# Side-chain edits in a minibinder against a Pseudomonas CdiI domain protein

The site on this target, a CdiI immunity protein domain-containing protein from Pseudomonas, mixes acidic side chains with aromatic and aliphatic ones. A binder must cover the nonpolar surface while leaving nearby polar groups either partnered or in water. The starting design is a 66-residue minibinder with an N-terminal loop and two helices. All structures and binding effects described here are computed, and none is measured.

Target sequence: MFPKLKFPSMRDELIGYLRGLSDINYQYRAWVQREASDTFYDELDYAIHFLFDDTGLATDARSWIGLVLLGEAEAQSVEDVVRSINELFLLHGVELEDAEYLATPEWMRIVESSKEALAVFLR

Starting binder: MKYSLPSPFEAEYRVVRKQLIYAGQDIINHLEDPETRDDLEELRELMDFFEELLIEYIKLWRKRNQ

Structure prediction before any mutation:
């Protein structure tokens, strides 16, 4: 029943980043407390690079429909996540540590937009 | 600066590189999955798509390294 996408593995990675961005308790454990293992390490920077650098989703999410995204609803949800991140960077710059970003009032907007996006992706 | 954005060209290069990597992974997944491995027409389509991306990657790689 699901449409065939050109990059199904990249979509799986995107969903993984949306899960991480939507889970504030995970973020504190992984990014702030640095609870890492030999097989797993994460930080905010990985999600930012995926969205802004490696995929171009932050620049033009709609161009990824049929490649990574199933349609307009998913593209809009990704744009909403990117917008919340851009608003955070506009207010606080791009040089804070992860713990400092998580402490800002605007951080919960990123968590909320990521939860909304994840709900769209998992329908 | 913890989060620096690449130039427009570097961004394009990285996007095509990532696409090529995932197209390769999708070929591997096709061959490893018993439900799809015998669909040779789909395999041919995956290989053709990978080749299109490889051509674009080589063009960008050459520009990046001149």
């Amino acid at each position: 029943m699901f449409p065939k996408l050109k990059f199904p593995s990249m979509r799986d990675e995107l969903i993984g980043y949306l899960r991480g961005l939507s889970d504030i308790n995970y973020q504190y454990r992984a990014w702030v407390q640095r609870e890492a293992s030999d097989t797993f390490y994460d930080e905010l920077d990985y999600a930012i690079h995926f969205l802004f650098d490696d995929t171009g989703l932050a620049t033009d999410a709609r161009s990824w429909i049929g490649l990574v995204l199933l349609g307009e609803a998913e593209a809009q949800s990704v744009e909403d996540v990117v917008r919340s991140i851009n608003e955070l960077f506009l207010l606080h710059g791009v040089e804070l540590e992860d713990a400092e970003y998580l402490a800002t009032p605007e951080w919960m907007r990123i968590v909320e937009s990521s939860k909304e996006a994840l709900a769209v992706f998992l329908r | 600066m913890k989060y620096s954005l690449p130039s427009p060209f570097e961004a394009e290069y990285r996007v095509v590189r990532k696409q090529l990597i995932y197209a390769g992974q999708d070929i591997i997944n096709h061959l490893e999955d018993p439900e799809t491995r015998d669909d040779l027409e789909e395999l041919r389509e995956l290989m053709d798509f990978f080749e299109e991306l490889l051509i674009e990657y080589i063009k960008l790689w050459r520009k990046r390294n001149q």

Each mutant is made from the baseline, the best design so far, and compared with it.

## 1. M1L

On this prediction, M1L would leave binding about the same. At the tip of the binder's loop, methionine rests against target V94. Leucine instead meets target D45, F89 and Y101 and forms a backbone hydrogen bond with target L96. The two nonpolar residues appear to find comparable arrangements, and the edit is not kept.

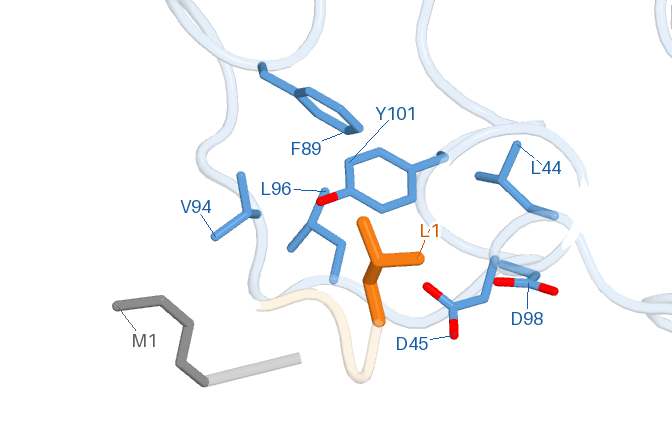
Close-up of M1L near target D45, F89, V94 and Y101, with the old binder laid onto the new pose, the old side chain gray, the new one orange and target residues blue. Throughout, dashed lines are the polar contacts of just the one model drawn; the text counts only contacts that most of the models share.

## 2. Y22V

Introducing Y22V into helix 1 leaves the predicted affinity roughly unchanged. Tyrosine lies against target S9, M10 and E13 and hydrogen-bonds to E13, whereas valine contacts target F7, S9 and M10. Binder K18 also switches its salt bridge from target D54 to E13, which may compensate for the missing hydroxyl. The baseline keeps tyrosine.

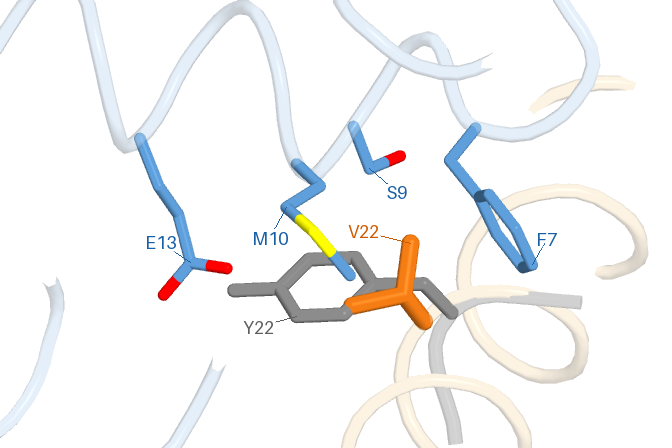
Close-up of Y22V with target F7, S9, M10 and E13.

## 3. F49Y

Following F49Y, the binder is expected to bind more weakly. Phenylalanine on helix 2 sits against target K6 and F7, but the tyrosine mutant cannot be placed reliably. The added hydroxyl may be costly to bury there, although no contact confirms this. Phenylalanine stays.

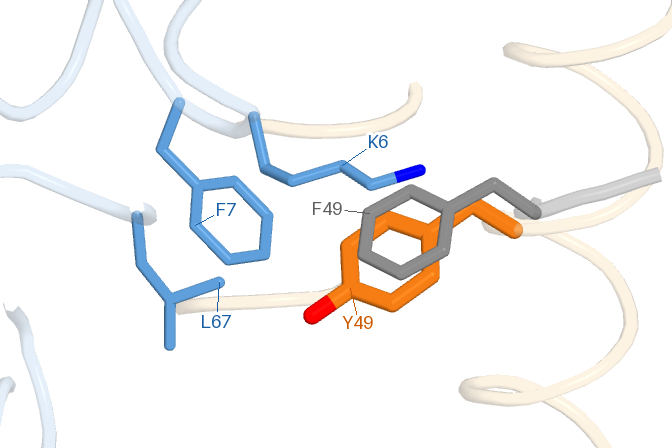
Close-up of F49Y with target K6, F7 and L67.

## 4. K2L

Bearing K2L, the binder has about the same modelled binding strength. The loop lysine contacts target E95 and forms a salt bridge with target D98, while leucine only grazes target V94. That ion pair seems to contribute little, as is common for charges exposed to water. The edit is not adopted.

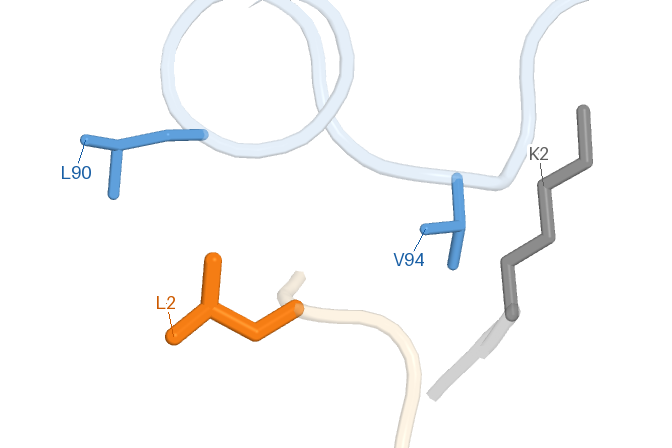
Close-up of K2L with target L90 and V94, the old binder laid onto the new pose.

## 5. E45D

The E45D mutant is predicted to be on par with the baseline. Glutamate on helix 2 forms a salt bridge with target K4. Aspartate carries the same charge on a shorter side chain, but its placement is uncertain, so the contacts cannot explain the tie. Glutamate is retained.

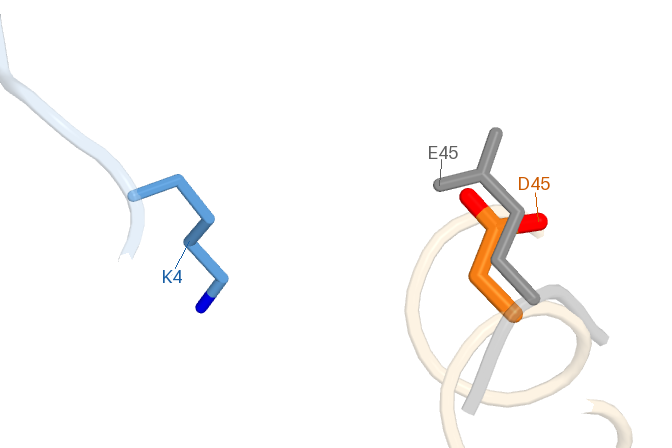
Close-up of E45D with target K4.

## 6. Y3V

As computed, Y3V would make little difference to binding. The loop tyrosine only brushes target V94, and valine has no well-defined placement. The ring may have little contact to lose in this pose. The baseline is unchanged.

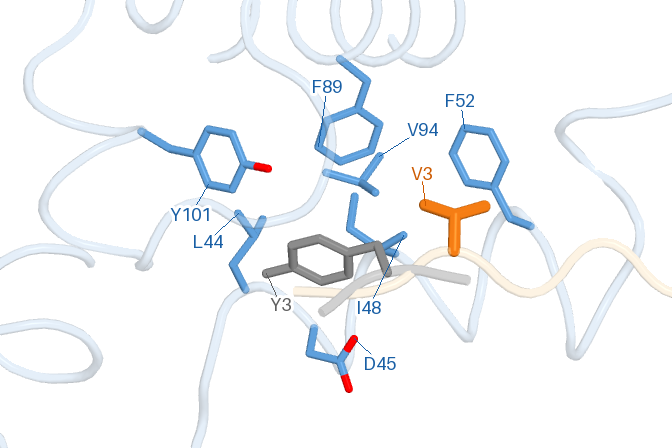
Close-up of Y3V with target residues including I48, F52, F89 and V94.

## 7. E42Q

Introducing E42Q into helix 2 roughly preserves the predicted affinity. The salt bridge to target K4 becomes a hydrogen bond from the neutral amide, suggesting that the charge is dispensable here. The starting design remains the baseline.

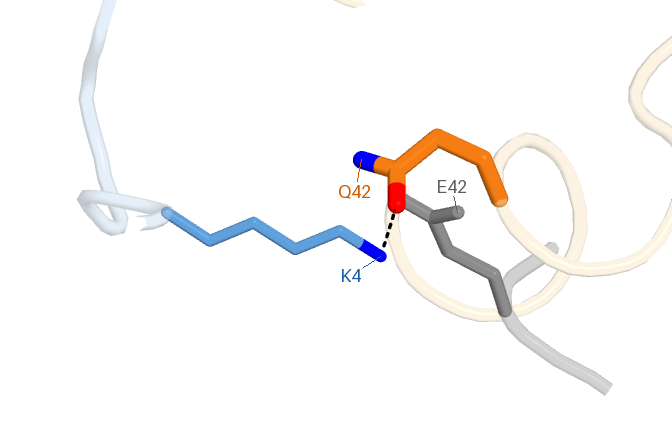
Close-up of E42Q with target K4.

## 8. Q19E

Following Q19E, the binder is predicted to bind far more strongly. Glutamine on helix 1 rests on target F7 and W64. Glutamate lies against target F7, P8 and S9, hydrogen-bonding to the S9 side chain and the backbone of S9 and M10. These residues begin a target helix, where free backbone NH groups and the helix dipole tend to favor a negative charge. The carboxylate plausibly caps that helix.

The pose also shifts. Binder S4 gains a hydrogen bond to target D53, binder R14 gains one to the D53 backbone, and binder P6 reaches target G56. Binder D26 leaves target P8 and S9, and binder E42 loses its salt bridge to target K4. Q19E is carried forward as the new baseline.

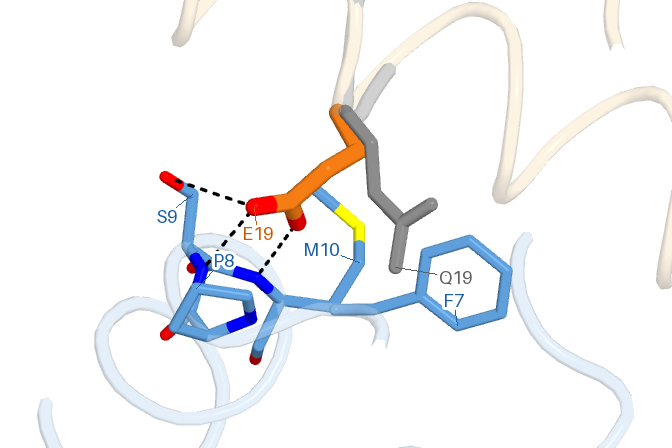
Close-up of Q19E with target F7, P8, S9 and M10, the old binder laid onto the new pose.

## 9. L53F

Bearing L53F, the binder is expected to bind much less strongly. Leucine on helix 2 makes a nonpolar contact with target F7, and the mutant yields no dependable pose. The larger, rigid ring may fit poorly against the target or between the binder's helices, but the contacts do not settle this. Leucine stays.

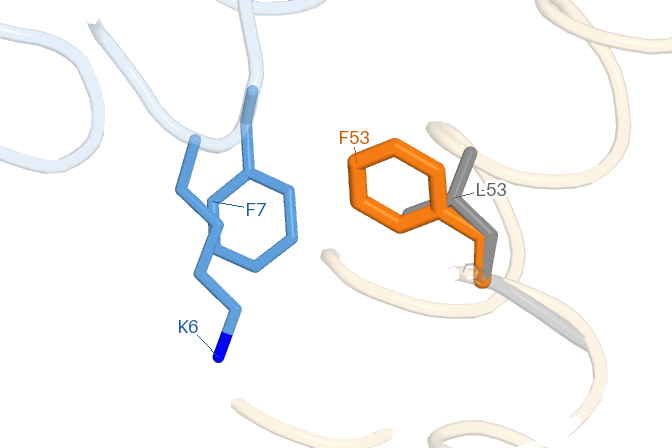
Close-up of L53F with target K6 and F7, the mutant laid onto the earlier design's pose.

## 10. A11G

The A11G mutant is computed to be much looser than the baseline. Alanine on helix 1 lightly touches target D54, T55, G56 and W64, while glycine holds no consistent contact. Binder E12 gains contact with target F7, but binder S4 loses its hydrogen bond to target D53, binder R14 its salt bridge to D53, and binder P6 its contact with target G56. Glycine's flexibility may unsettle the helix and its seating. The edit is discarded.

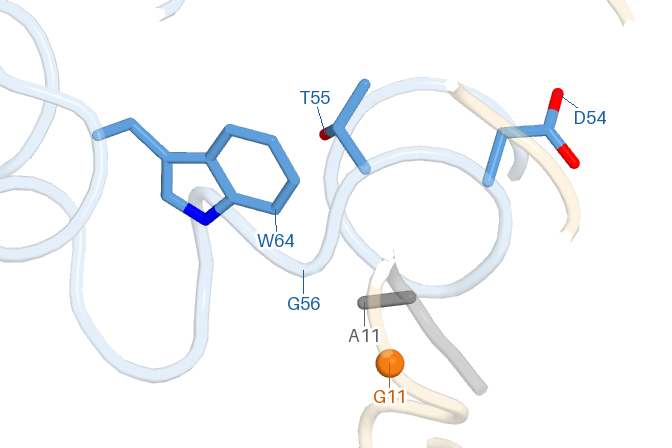
Close-up of A11G with target D54, T55, G56 and W64.

## 11. A11L

On this prediction, A11L would make binding much weaker. Leucine turns alanine's light contacts with target T55 and G56 into firmer packing. However, binder S4, L5 and P6 lose their respective interactions with target D53, F52 and G56. The extra bulk may prop the neighboring loop away from the target. Alanine is retained.

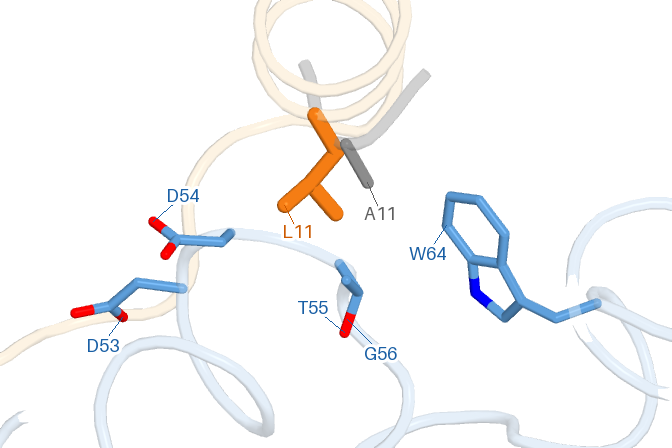
Close-up of A11L with target D53, D54, T55, G56 and W64.

## 12. E19W

Introducing E19W sharply lowers the predicted affinity. Tryptophan covers target F7, M10 and W64 but forfeits glutamate's hydrogen bonds to S9 and M10. The pose shifts: binder Y22 and D26 gain contacts around target F7 to S9, while binder S4, L5 and P6 lose contacts with target F52 and D53. Nonpolar area apparently cannot replace the helix cap, and glutamate stays.

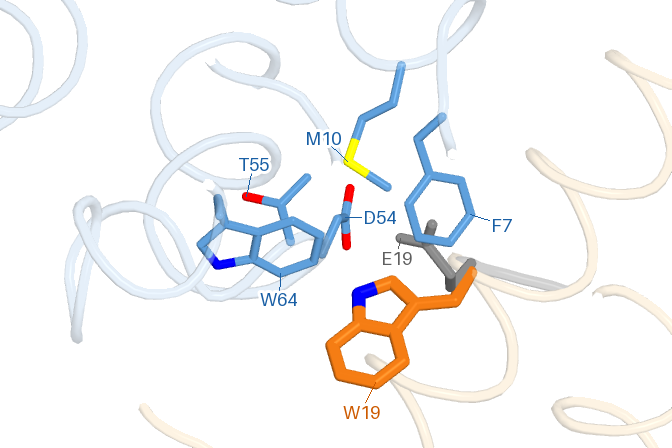
Close-up of E19W with target F7, M10, D54, T55 and W64, the old binder laid onto the new pose.

## 13. Y22K

Following Y22K, modelled binding is far weaker. Tyrosine covers target S9, M10 and E13 and hydrogen-bonds to E13. Lysine could in principle pair with that acid, but no reliable pose emerges. Since valine is tolerated, this position may need uncharged packing more than a partner for target E13, although the valine result comes from the design without Q19E. The edit is dropped.

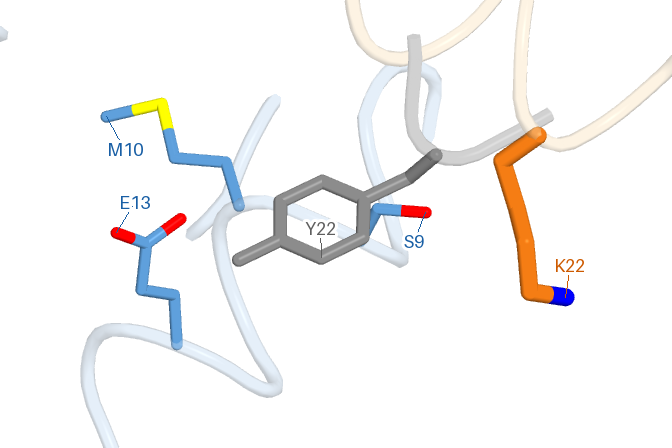
Close-up of Y22K with target S9, M10 and E13.

## 14. P6T

Bearing P6T, the binder is predicted to bind less strongly. The loop proline contacts target D53 and G56. Threonine keeps the D53 contact and hydrogen-bonds to its backbone, but gives up G56. Binder A11 settles against target T55, and binder K18 loses its salt bridge to target D54. Proline's restraint of the loop may be worth more than the new bond, and it stays.

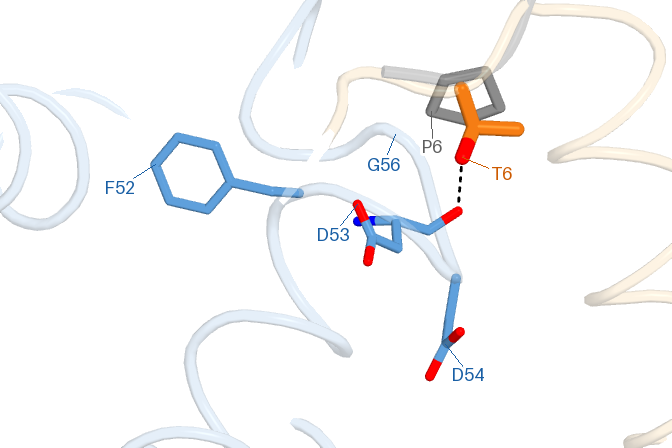
Close-up of P6T with target F52, D53, D54 and G56.

## 15. E12Y

The E12Y mutant is predicted to be tighter than the baseline. Glutamate on helix 1 scarcely reaches target W64. Tyrosine lies against both target F7 and W64 and hydrogen-bonds to target K6, though binder P6 loses contact with target G56. A ring with a polar tip seems to suit this aromatic patch better than a carboxylate does. E12Y joins Q19E in the baseline.

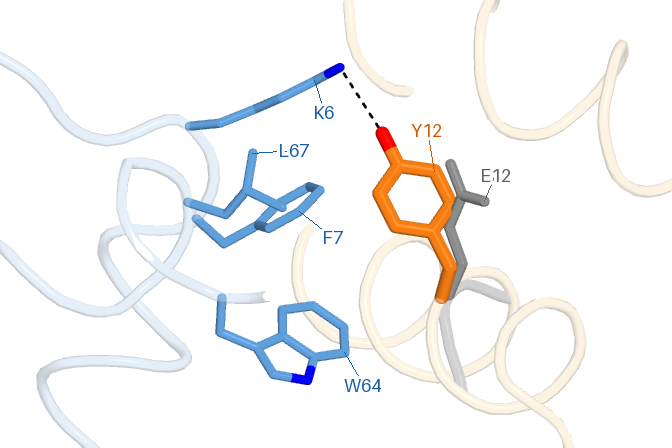
Close-up of E12Y with target K6, F7, W64 and L67.

## 16. Y12F

As modelled, Y12F would make binding far weaker. The edit removes only the hydroxyl, yet both the hydrogen bond to target K6 and steady packing against target F7 and W64 disappear. In the loop, binder Y3 gains contact with target D53, and binder K2 loses a backbone hydrogen bond to target H49. The hydroxyl may hold the ring in position. Tyrosine is retained.

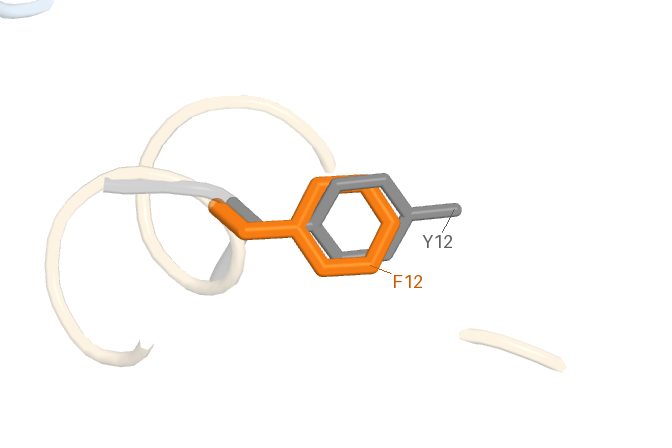
Close-up of Y12F, with the old binder laid onto the new pose and no target residues drawn.

## 17. A11W

Introducing A11W lowers the computed affinity. In place of alanine's glancing contacts, tryptophan rests on target T55, G56 and T59 and hydrogen-bonds to the target D53 backbone. Binder M1, however, loses target L44, D45 and I48. As with glycine and leucine, the cost appears to fall on the N-terminal loop, and the new local contacts may explain why the penalty is smaller. The edit is not kept.

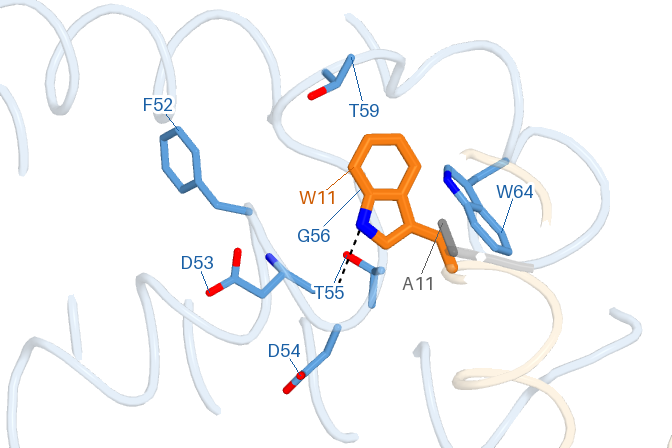
Close-up of A11W with target residues including D53, T55, G56 and T59.

## Final design and interface requirements

The best design is Q19E/E12Y, which is predicted to bind far more strongly than the start and has a confidently modelled interface.

Final binder: MKYSLPSPFEAYYRVVRKELIYAGQDIINHLEDPETRDDLEELRELMDFFEELLIEYIKLWRKRNQ

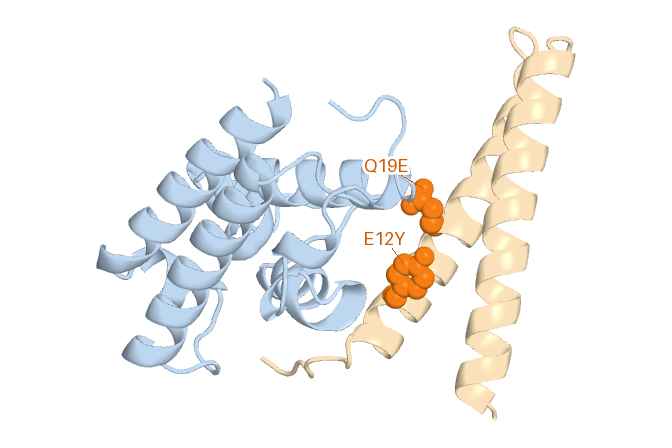
The whole final complex, with the target pale blue, the binder pale orange and the Q19E/E12Y side chains as orange spheres.

The predictions favor a binder whose helix 1 combines packing with well-placed polar groups. Binder position 19 does best with a carboxylate facing the start of the target helix at S9 and M10. Binder position 12 favors tyrosine, with its ring against target F7 and W64 and a hydrogen bond to target K6. Purely hydrophobic gains do not substitute: tryptophan at 19 and phenylalanine at 12 both carry large predicted penalties.

Binder V15, V16 and L53 also surround target F7, and binder F49 meets target P8. The predictions favor keeping leucine at 53 and phenylalanine at 49 over the larger replacements tried, and an uncharged packing residue over lysine at 22. Binder R14 pairs with target D53, and binder K18 with target E13 and D54, although no edit tests these two basic residues or the two valines.

The binder's loop lies along target L44, I48, F52, D53 and F89. Its seating appears best with proline at binder position 6 and alanine at 11, where both glycine and bulky residues are best avoided. Single edits at binder positions 1, 2, 3, 42 and 45 have little predicted effect, but those results precede the pose shift and may not hold in the final interface.